# Mutating a minibinder against FabZ

The target is the bacterial 3-hydroxyacyl-[acyl-carrier-protein] dehydratase FabZ.

Target sequence: MTEGSPIKFELVDINAILQTLPHRFPMLLIDRVINIRADYSGIGIKNVTFNEPAFQGHFPERPVYPGVMMIEAMAQTAGVIGIKSVEGTEKPRAVYFLTIDKCKFRKPVLPGDTIEYHMRSLGRRKTMWWFHGDAKVNGQVVAEADVGAMLTD

Starting binder sequence: GEEEKMKKFQKDLEKMLRDIYKKMSPELKEKFKEILKQYPNADKILEALENGKGDFGEQAIKLTVDMEALLFLENKELFRELMRRLFKIEAEMQ

This is the structural model for those sequences.
Amino acid sequence: MTEGSPIKFELVDINAILQTLPHRFPMLLIDRVINIRADYSGIGIKNVTFNEPAFQGHFPERPVYPGVMMIEAMAQTAGVIGIKSVEGTEKPRAVYFLTIDKCKFRKPVLPGDTIEYHMRSLGRRKTMWWFHGDAKVNGQVVAEADVGAMLTD
Amino acid sequence: GEEEKMKKFQKDLEKMLRDIYKKMSPELKEKFKEILKQYPNADKILEALENGKGDFGEQAIKLTVDMEALLFLENKELFRELMRRLFKIEAEMQ
Repeated sequence: MTEGSPIKFELVDINAILQTLPHRFPMLLIDRVINIRADYSGIGIKNVTFNEPAFQGHFPERPVYPGVMMIEAMAQTAGVIGIKSVEGTEKPRAVYFLTIDKCKFRKPVLPGDTIEYHMRSLGRRKTMWWFHGDAKVNGQVVAEADVGAMLTD
Repeated sequence: GEEEKMKKFQKDLEKMLRDIYKKMSPELKEKFKEILKQYPNADKILEALENGKGDFGEQAIKLTVDMEALLFLENKELFRELMRRLFKIEAEMQ
């Protein structure tokens, strides 16, 4: 089967994300998504700052951004890519994991880091997507997982 | 191997979630149960939280994020406890 050219979105900014995903503070864990190739790939962006919920109540020696938040952010990034791949879809009420495999936390992520969630498609079935995600800081993989996600009404 | 490490991570998260759930007030438990309604295996998760039987299936990571968010808004002492335990669990994974 020959591939058609995927629909492209250079930038889905925070205002567009708020119209795309149901997540809100403190559950919305990405700032923007760039370079979407619909059904194939995209890059979620999170700027980690010390002034956010993840760093309340736990310090002080070493404030480290939680790995589980990065895995959830991969699912949110996948959700944006998936919704932009489907014409006319209403904003879903939730995105949740069908599967998580091959989860690895390789390096700590600290306040001041910008995380890039590089998501590439492993497959799709209706409103279910599977992606491999690499979280990168300064070009280095800090976490990875294979995530399956489903959009619900 | 890697599969065993992932299973241990999920089991450690499950224990943390259950321990913190037991410390919640009845009112806070009801708010968390409303969140659970979004989950496809909500009944099994609730049984695991209340009775310690079964497991959370594939949802331990998402439940951790959801509980963290609820506690951030509703109970800063339990929020701090969750975050301390989570960092230890994740450090052991690394």

All structures and binding effects described here were computed, not measured.

## K62D

K62, on the binder's helix 4, formed a salt bridge with the target's E72 and lay against its Y96 and F97. With aspartate there, predicted affinity decreased sharply, and the mutant could not be placed reliably on FabZ. The likely reason was that a short, negative side chain both gave up the salt bridge and repelled E72. The starting sequence remained the working design.

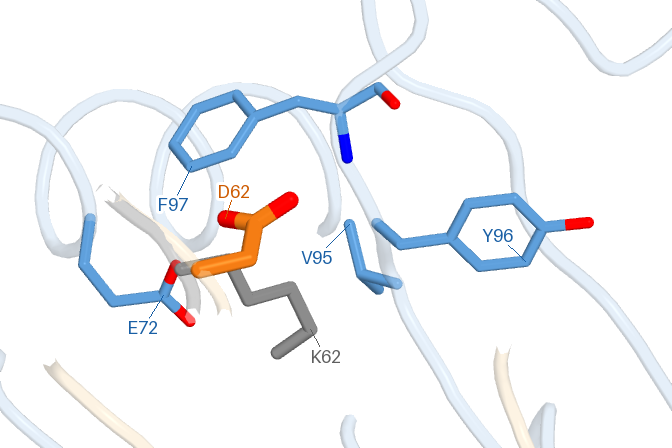
K62D overlaid on the earlier pose, with the old side chain in gray, the new one in orange, and target residues E72, V95, Y96 and F97 in blue. These views use one predicted model apiece and draw its polar contacts as dashes; some don't hold up in repeat predictions, and the text doesn't count them.

## K62Y and V65D

This mutant replaced the same lysine along with V65, which sat a turn further along helix 4 against the target's M27, V68 and E72. It was predicted to bind far more weakly, with no dependable pose. Tyrosine could not supply lysine's positive charge, and aspartate brought a negative one to a partly oily patch beside E72. Either could have been responsible.

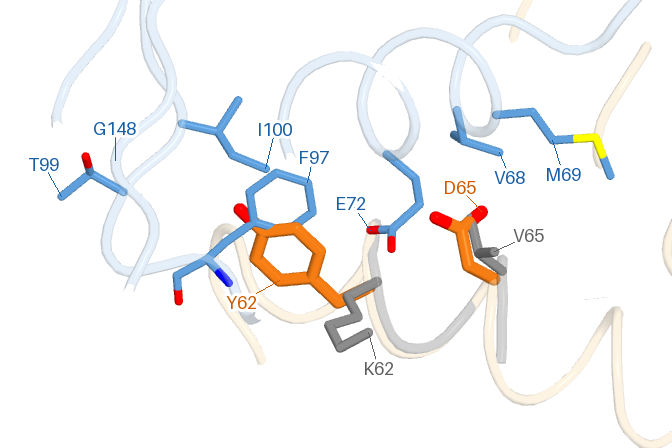
V65D and K62Y overlaid on the earlier pose, near target residues including V68, M69, E72 and F97.

## I61W and A69V

Also on helix 4, I61 nestled among the target's V68, I71 and I100, while A69 met its P26 and M27. Enlarging both was expected to hurt badly.

W61 reached the target's E72 and F97 but let go of V68, and V69 kept alanine's partners. Elsewhere, the binder's F72 came away from target F25 and P26, and its R80 from G57. The extra bulk may have shifted the binder out of its close fit.

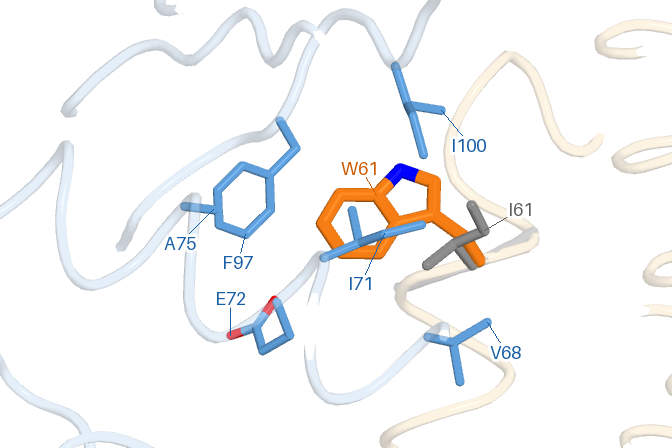
I61W among target residues V68, I71, E72, A75, F97 and I100.

## F9R and R80K

F9, on binder helix 1, rested on the target's V68 and F105. R80, on helix 5, touched the target's loop residue G57. Mutating the pair caused a large decrease in predicted affinity and left the binding position uncertain. Arginine seemed a poor match for phenylalanine's hydrophobic neighbors, although the milder-looking change to lysine could also have contributed.

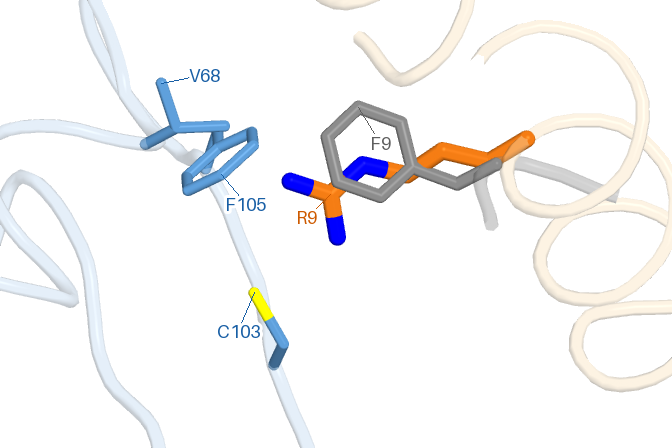
F9R overlaid on the earlier pose, with target residues V68, C103 and F105.

## P40L

P40 lay in a binder loop, against Y96 on a target strand. The leucine mutant was predicted to bind more weakly.

L40 kept Y96 and added the target's M150, and the backbone of binder Q38 gained a hydrogen bond to Y96. However, the binder's K62 lost touch with that tyrosine. Proline's rigidity may have been worth more to this loop than leucine's reach.

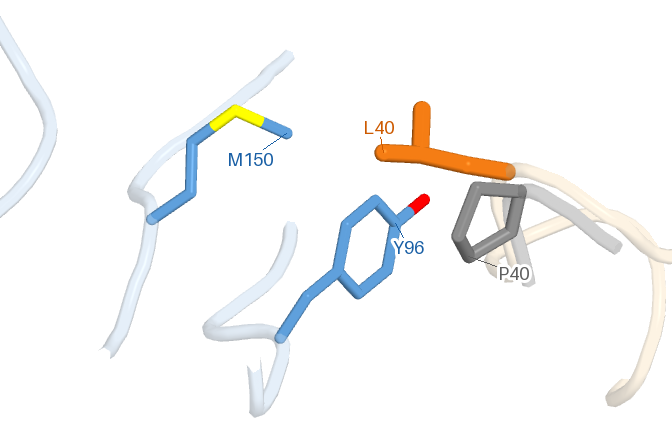
P40L beside target residues Y96 and M150.

## I61M and L86V

Both binder positions touched the target's V68: I61 from helix 4, where it also met I71 and I100, and L86 from helix 5. Predicted affinity decreased for the double mutant.

M61 traded target I100 for E72 and F97. V86 still reached V68, but the binder's F9 no longer did. A flexible methionine and a shorter valine may together have loosened the hydrophobic cluster around V68.

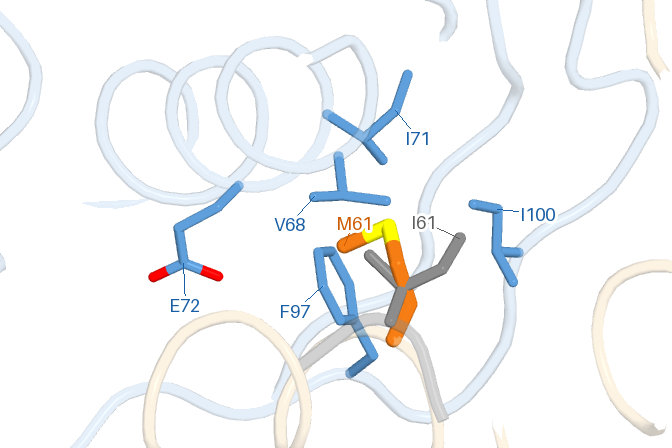
I61M with target residues V68, I71, E72, F97 and I100.

## A69L and M83L

The binder's A69 faced the target's P26 and M27, and M83, on helix 5, contacted its A54. With leucine at both positions, the design was predicted to bind much more weakly.

Each leucine found an additional target partner, M69 for L69 and H58 for L83. Meanwhile, binder F9 separated from target V68, and binder P40 and K62 both left Y96. The local gains apparently came at the cost of fit elsewhere.

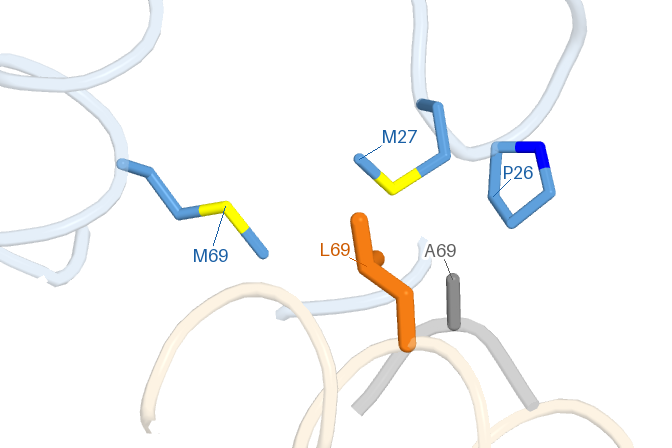
A69L next to target residues P26, M27 and M69.

## Q38D and F87K

Q38, on binder helix 2, only grazed the target's A94 and Y96, while F87, on helix 5, leaned on its V64. Introducing charges at both sites was expected to hurt severely, and no convincing complex emerged. Swapping an aromatic ring for lysine beside a valine looked the likelier cause, but neither mutation was tested alone.

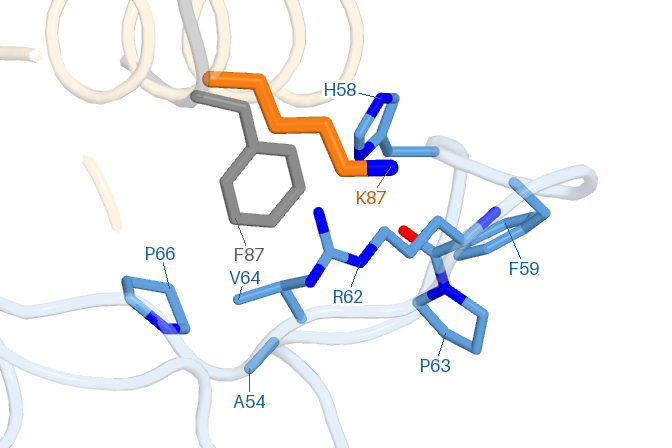
F87K overlaid on the earlier pose, near target residues including H58, F59, V64 and P66.

## I61Y

Here I61, the binder's contact with target V68, I71 and I100, was mutated on its own. Predicted affinity decreased steeply, and the mutant had no trustworthy pose. Tyrosine's broad ring and polar hydroxyl probably fitted poorly in a hydrophobic site that suited the compact, branched isoleucine.

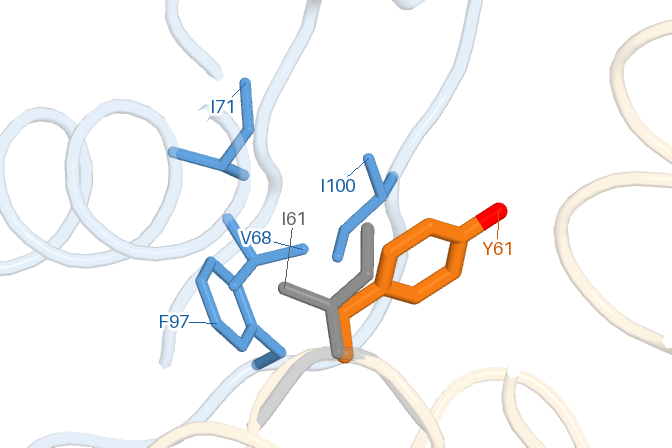
I61Y with target residues V68, I71, F97 and I100.

## P40W and E90M

The binder's P40 touched target Y96. E90, on helix 5, lay against the target's P66, G67 and F105 and hydrogen-bonded to the backbone of G67 and V68. This mutant was predicted to bind far more weakly, and its placement was doubtful.

G67 and V68 begin a target helix, where exposed backbone NH groups welcome a carboxylate. Methionine could not replace that interaction, and tryptophan may also have disturbed the binder's loop, so the blame could not be assigned.

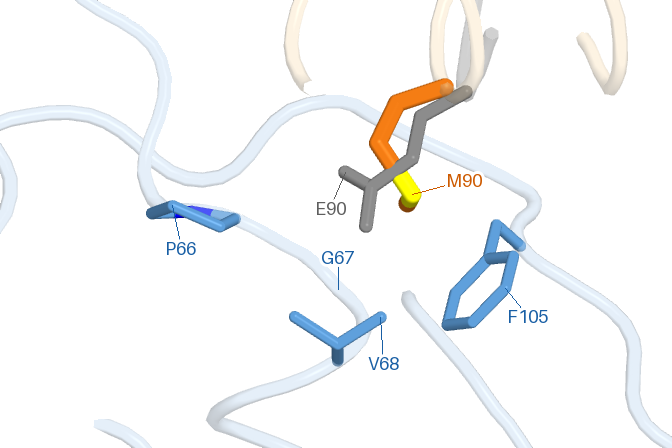
E90M with target residues P66, G67, V68 and F105.

## M6Y

M6, on binder helix 1, contacted the target's I100 and C103. With tyrosine in its place, the binder was predicted to bind more tightly.

Y6 kept the same partners, and new contacts appeared elsewhere: binder L13 with target V68, Y39 with Y96, and P40 with M150. The flat, rigid ring may have covered this surface better and helped seat the binder. The M6Y mutant became the working design.

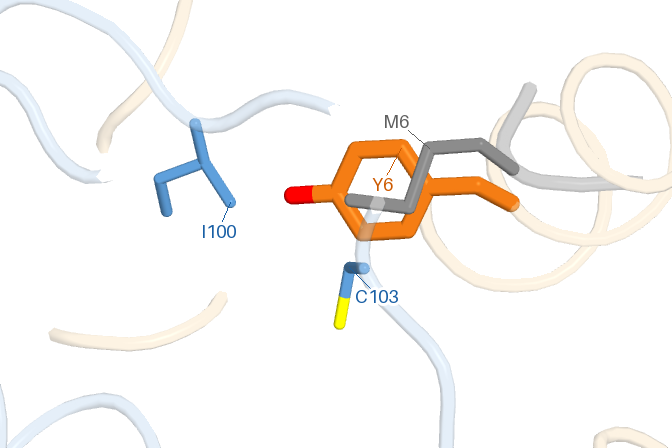
M6Y against target residues I100 and C103.

## Q38G and N75D

In the working design, the binder's Q38 hydrogen-bonded through its backbone to target Y96, while N75, in a binder loop, had no lasting contact with FabZ. Predicted affinity increased when both were mutated.

G38 kept the hydrogen bond, which needed no side chain, and D75 still had no regular target partner. Binder D66 gained a contact with target M27, but the contacts offered no clear explanation for the improvement. Both mutations joined M6Y in the working design.

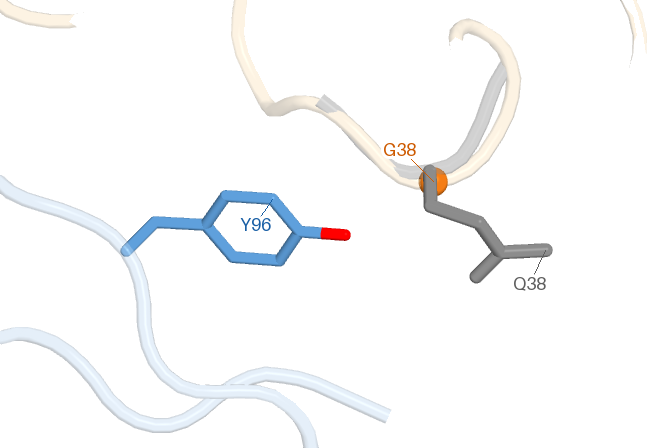
Q38G beside target residue Y96.

## T64Y and E90I

T64, on binder helix 4, only brushed the target's V68, whereas E90 hydrogen-bonded to the backbone of target G67 and V68 and touched P66 and F105. The combination was expected to hurt greatly, and it yielded no reliable pose. Like methionine, isoleucine lacked the carboxylate for those hydrogen bonds. That common loss pointed to E90, though a bulky tyrosine at position 64 could have caused trouble of its own.

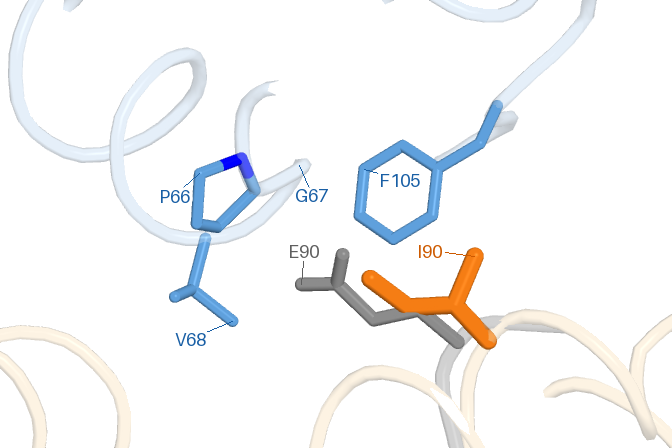
E90I overlaid on the earlier pose, with target residues P66, G67, V68 and F105.

## D66V

D66, on binder helix 4, touched the target's M27. Changing it to valine left predicted affinity essentially unchanged.

V66 also met M27. Binder Y6 gained a hydrogen bond to the backbone of target I100, while binder E58 lost F97 and L98, and P40 lost M150. The gains and losses may have cancelled, or this position may simply have mattered little. The working design kept D66.

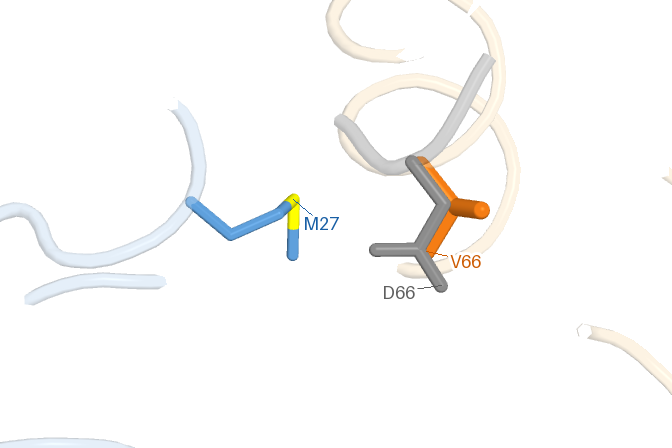
D66V next to target residue M27.

## R80Q

The binder's R80 reached from helix 5 to the target's G57, a modest-looking contact. The glutamine mutant was predicted to bind much more weakly.

Q80 made no sustained contact with FabZ, and the binder's E58 and D66 lost target F97 and M27, respectively. Arginine's length or its guanidinium group may have held this edge in place, which would also fit the earlier result with lysine. Still, the contacts alone hardly explained so large an effect.

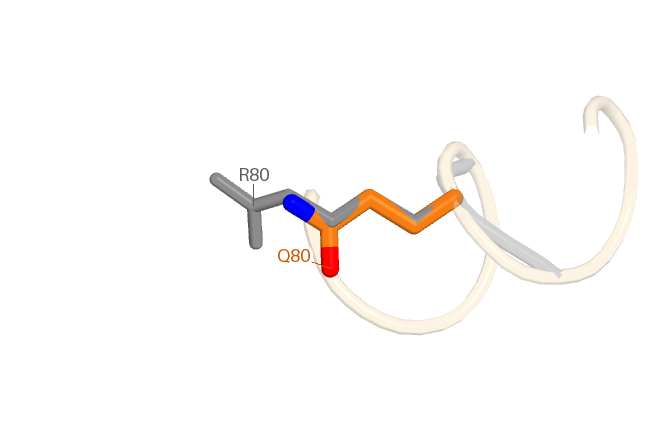
R80Q, with the old binder overlaid on the new pose and no target residue close enough to be drawn.

## F9W and I61V

The binder's F9 and I61 both touched target V68, with F9 also meeting F105, and I61 meeting I71 and I100. Enlarging the first and trimming the second brought a large decrease in predicted affinity, with no well-defined binding position. Both side chains remained hydrophobic, so shape was probably the problem: tryptophan may have crowded the cluster, or valine may have left a gap.

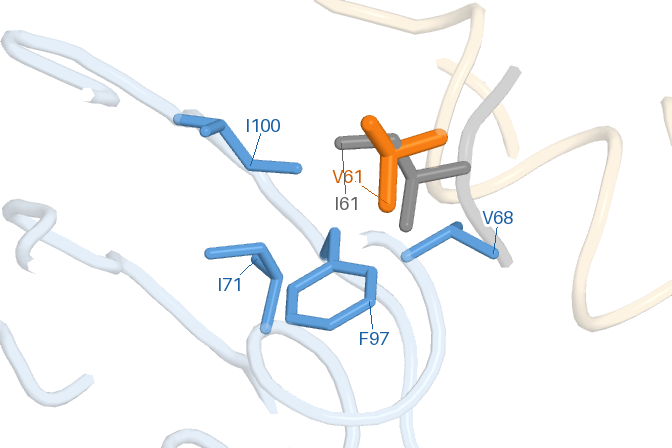
I61V with target residues V68, I71, F97 and I100.

## E2D and E68I

E2, near the start of binder helix 1, formed a salt bridge with the target's K104 in the working design. The binder's E68, on helix 4, lay against target M69. Together, these mutations were expected to help.

D2 preserved the salt bridge and I68 stayed on M69, although binder P40 and D66 lost their contacts with M150 and M27. Isoleucine was plausibly a better neighbor for methionine than a charged glutamate, but its effect was not separated from that of E2D. Both were carried into the working design.

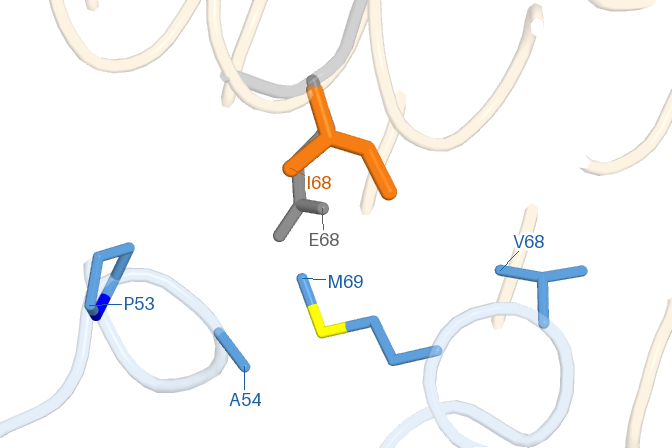
E68I near target residues P53, A54, V68 and M69.

## What FabZ wants from a binder

The best design carried E2D, M6Y, Q38G, E68I and N75D. It had a confidently modelled interface and was predicted to bind far more tightly than the starting binder.

Final binder sequence: GDEEKYKKFQKDLEKMLRDIYKKMSPELKEKFKEILKGYPNADKILEALENGKGDFGEQAIKLTVDMIALLFLEDKELFRELMRRLFKIEAEMQ

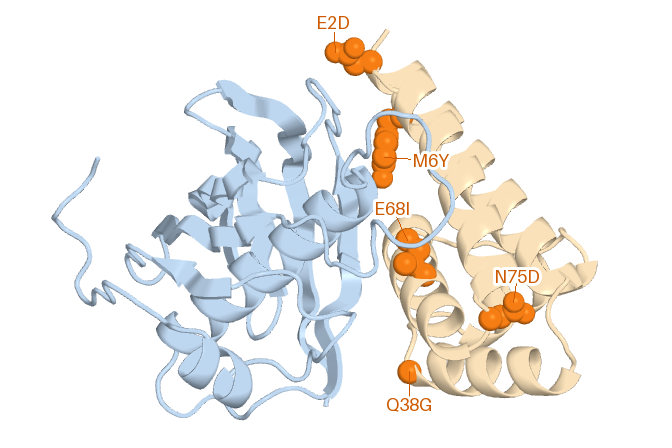
The final complex, with FabZ in pale blue, the binder in pale orange, and side chains that differ from the start as orange spheres.

The predictions favored a close hydrophobic fit around the target's V68, I71, I100 and F105, supplied by binder F9, L13, I61, V65 and L86. Isoleucine was the best residue tried at position 61, though only tyrosine was tested there alone. Nearby, tyrosine was preferred to methionine at binder position 6, against target I100 and C103.

They also favored keeping the binder's polar anchors: a positive K62 facing target E72, and a long R80 reaching G57. An acidic E90 at the backbone of target G67 and V68 looked important too, although it was only ever replaced in double mutants. Proline was preferred to leucine at binder position 40, beside target Y96.

In the final model, the binder's small A69 and nonpolar F72, L73, F79, M83 and F87 covered the target loops around P26, A54, Q56 and V64, with little evidence on their individual roles. Binder position 66 accepted either aspartate or valine, while the changes at 2 and 68, and at 38 and 75, were supported only as pairs.

The predictions argued against placing a negative charge beside target E72, putting charges on its hydrophobic patches, or adding bulk at binder positions 61 and 69. Several larger side chains picked up new contacts and still lowered predicted affinity, so the fit of the whole interface appeared to matter more than the reach of any one residue.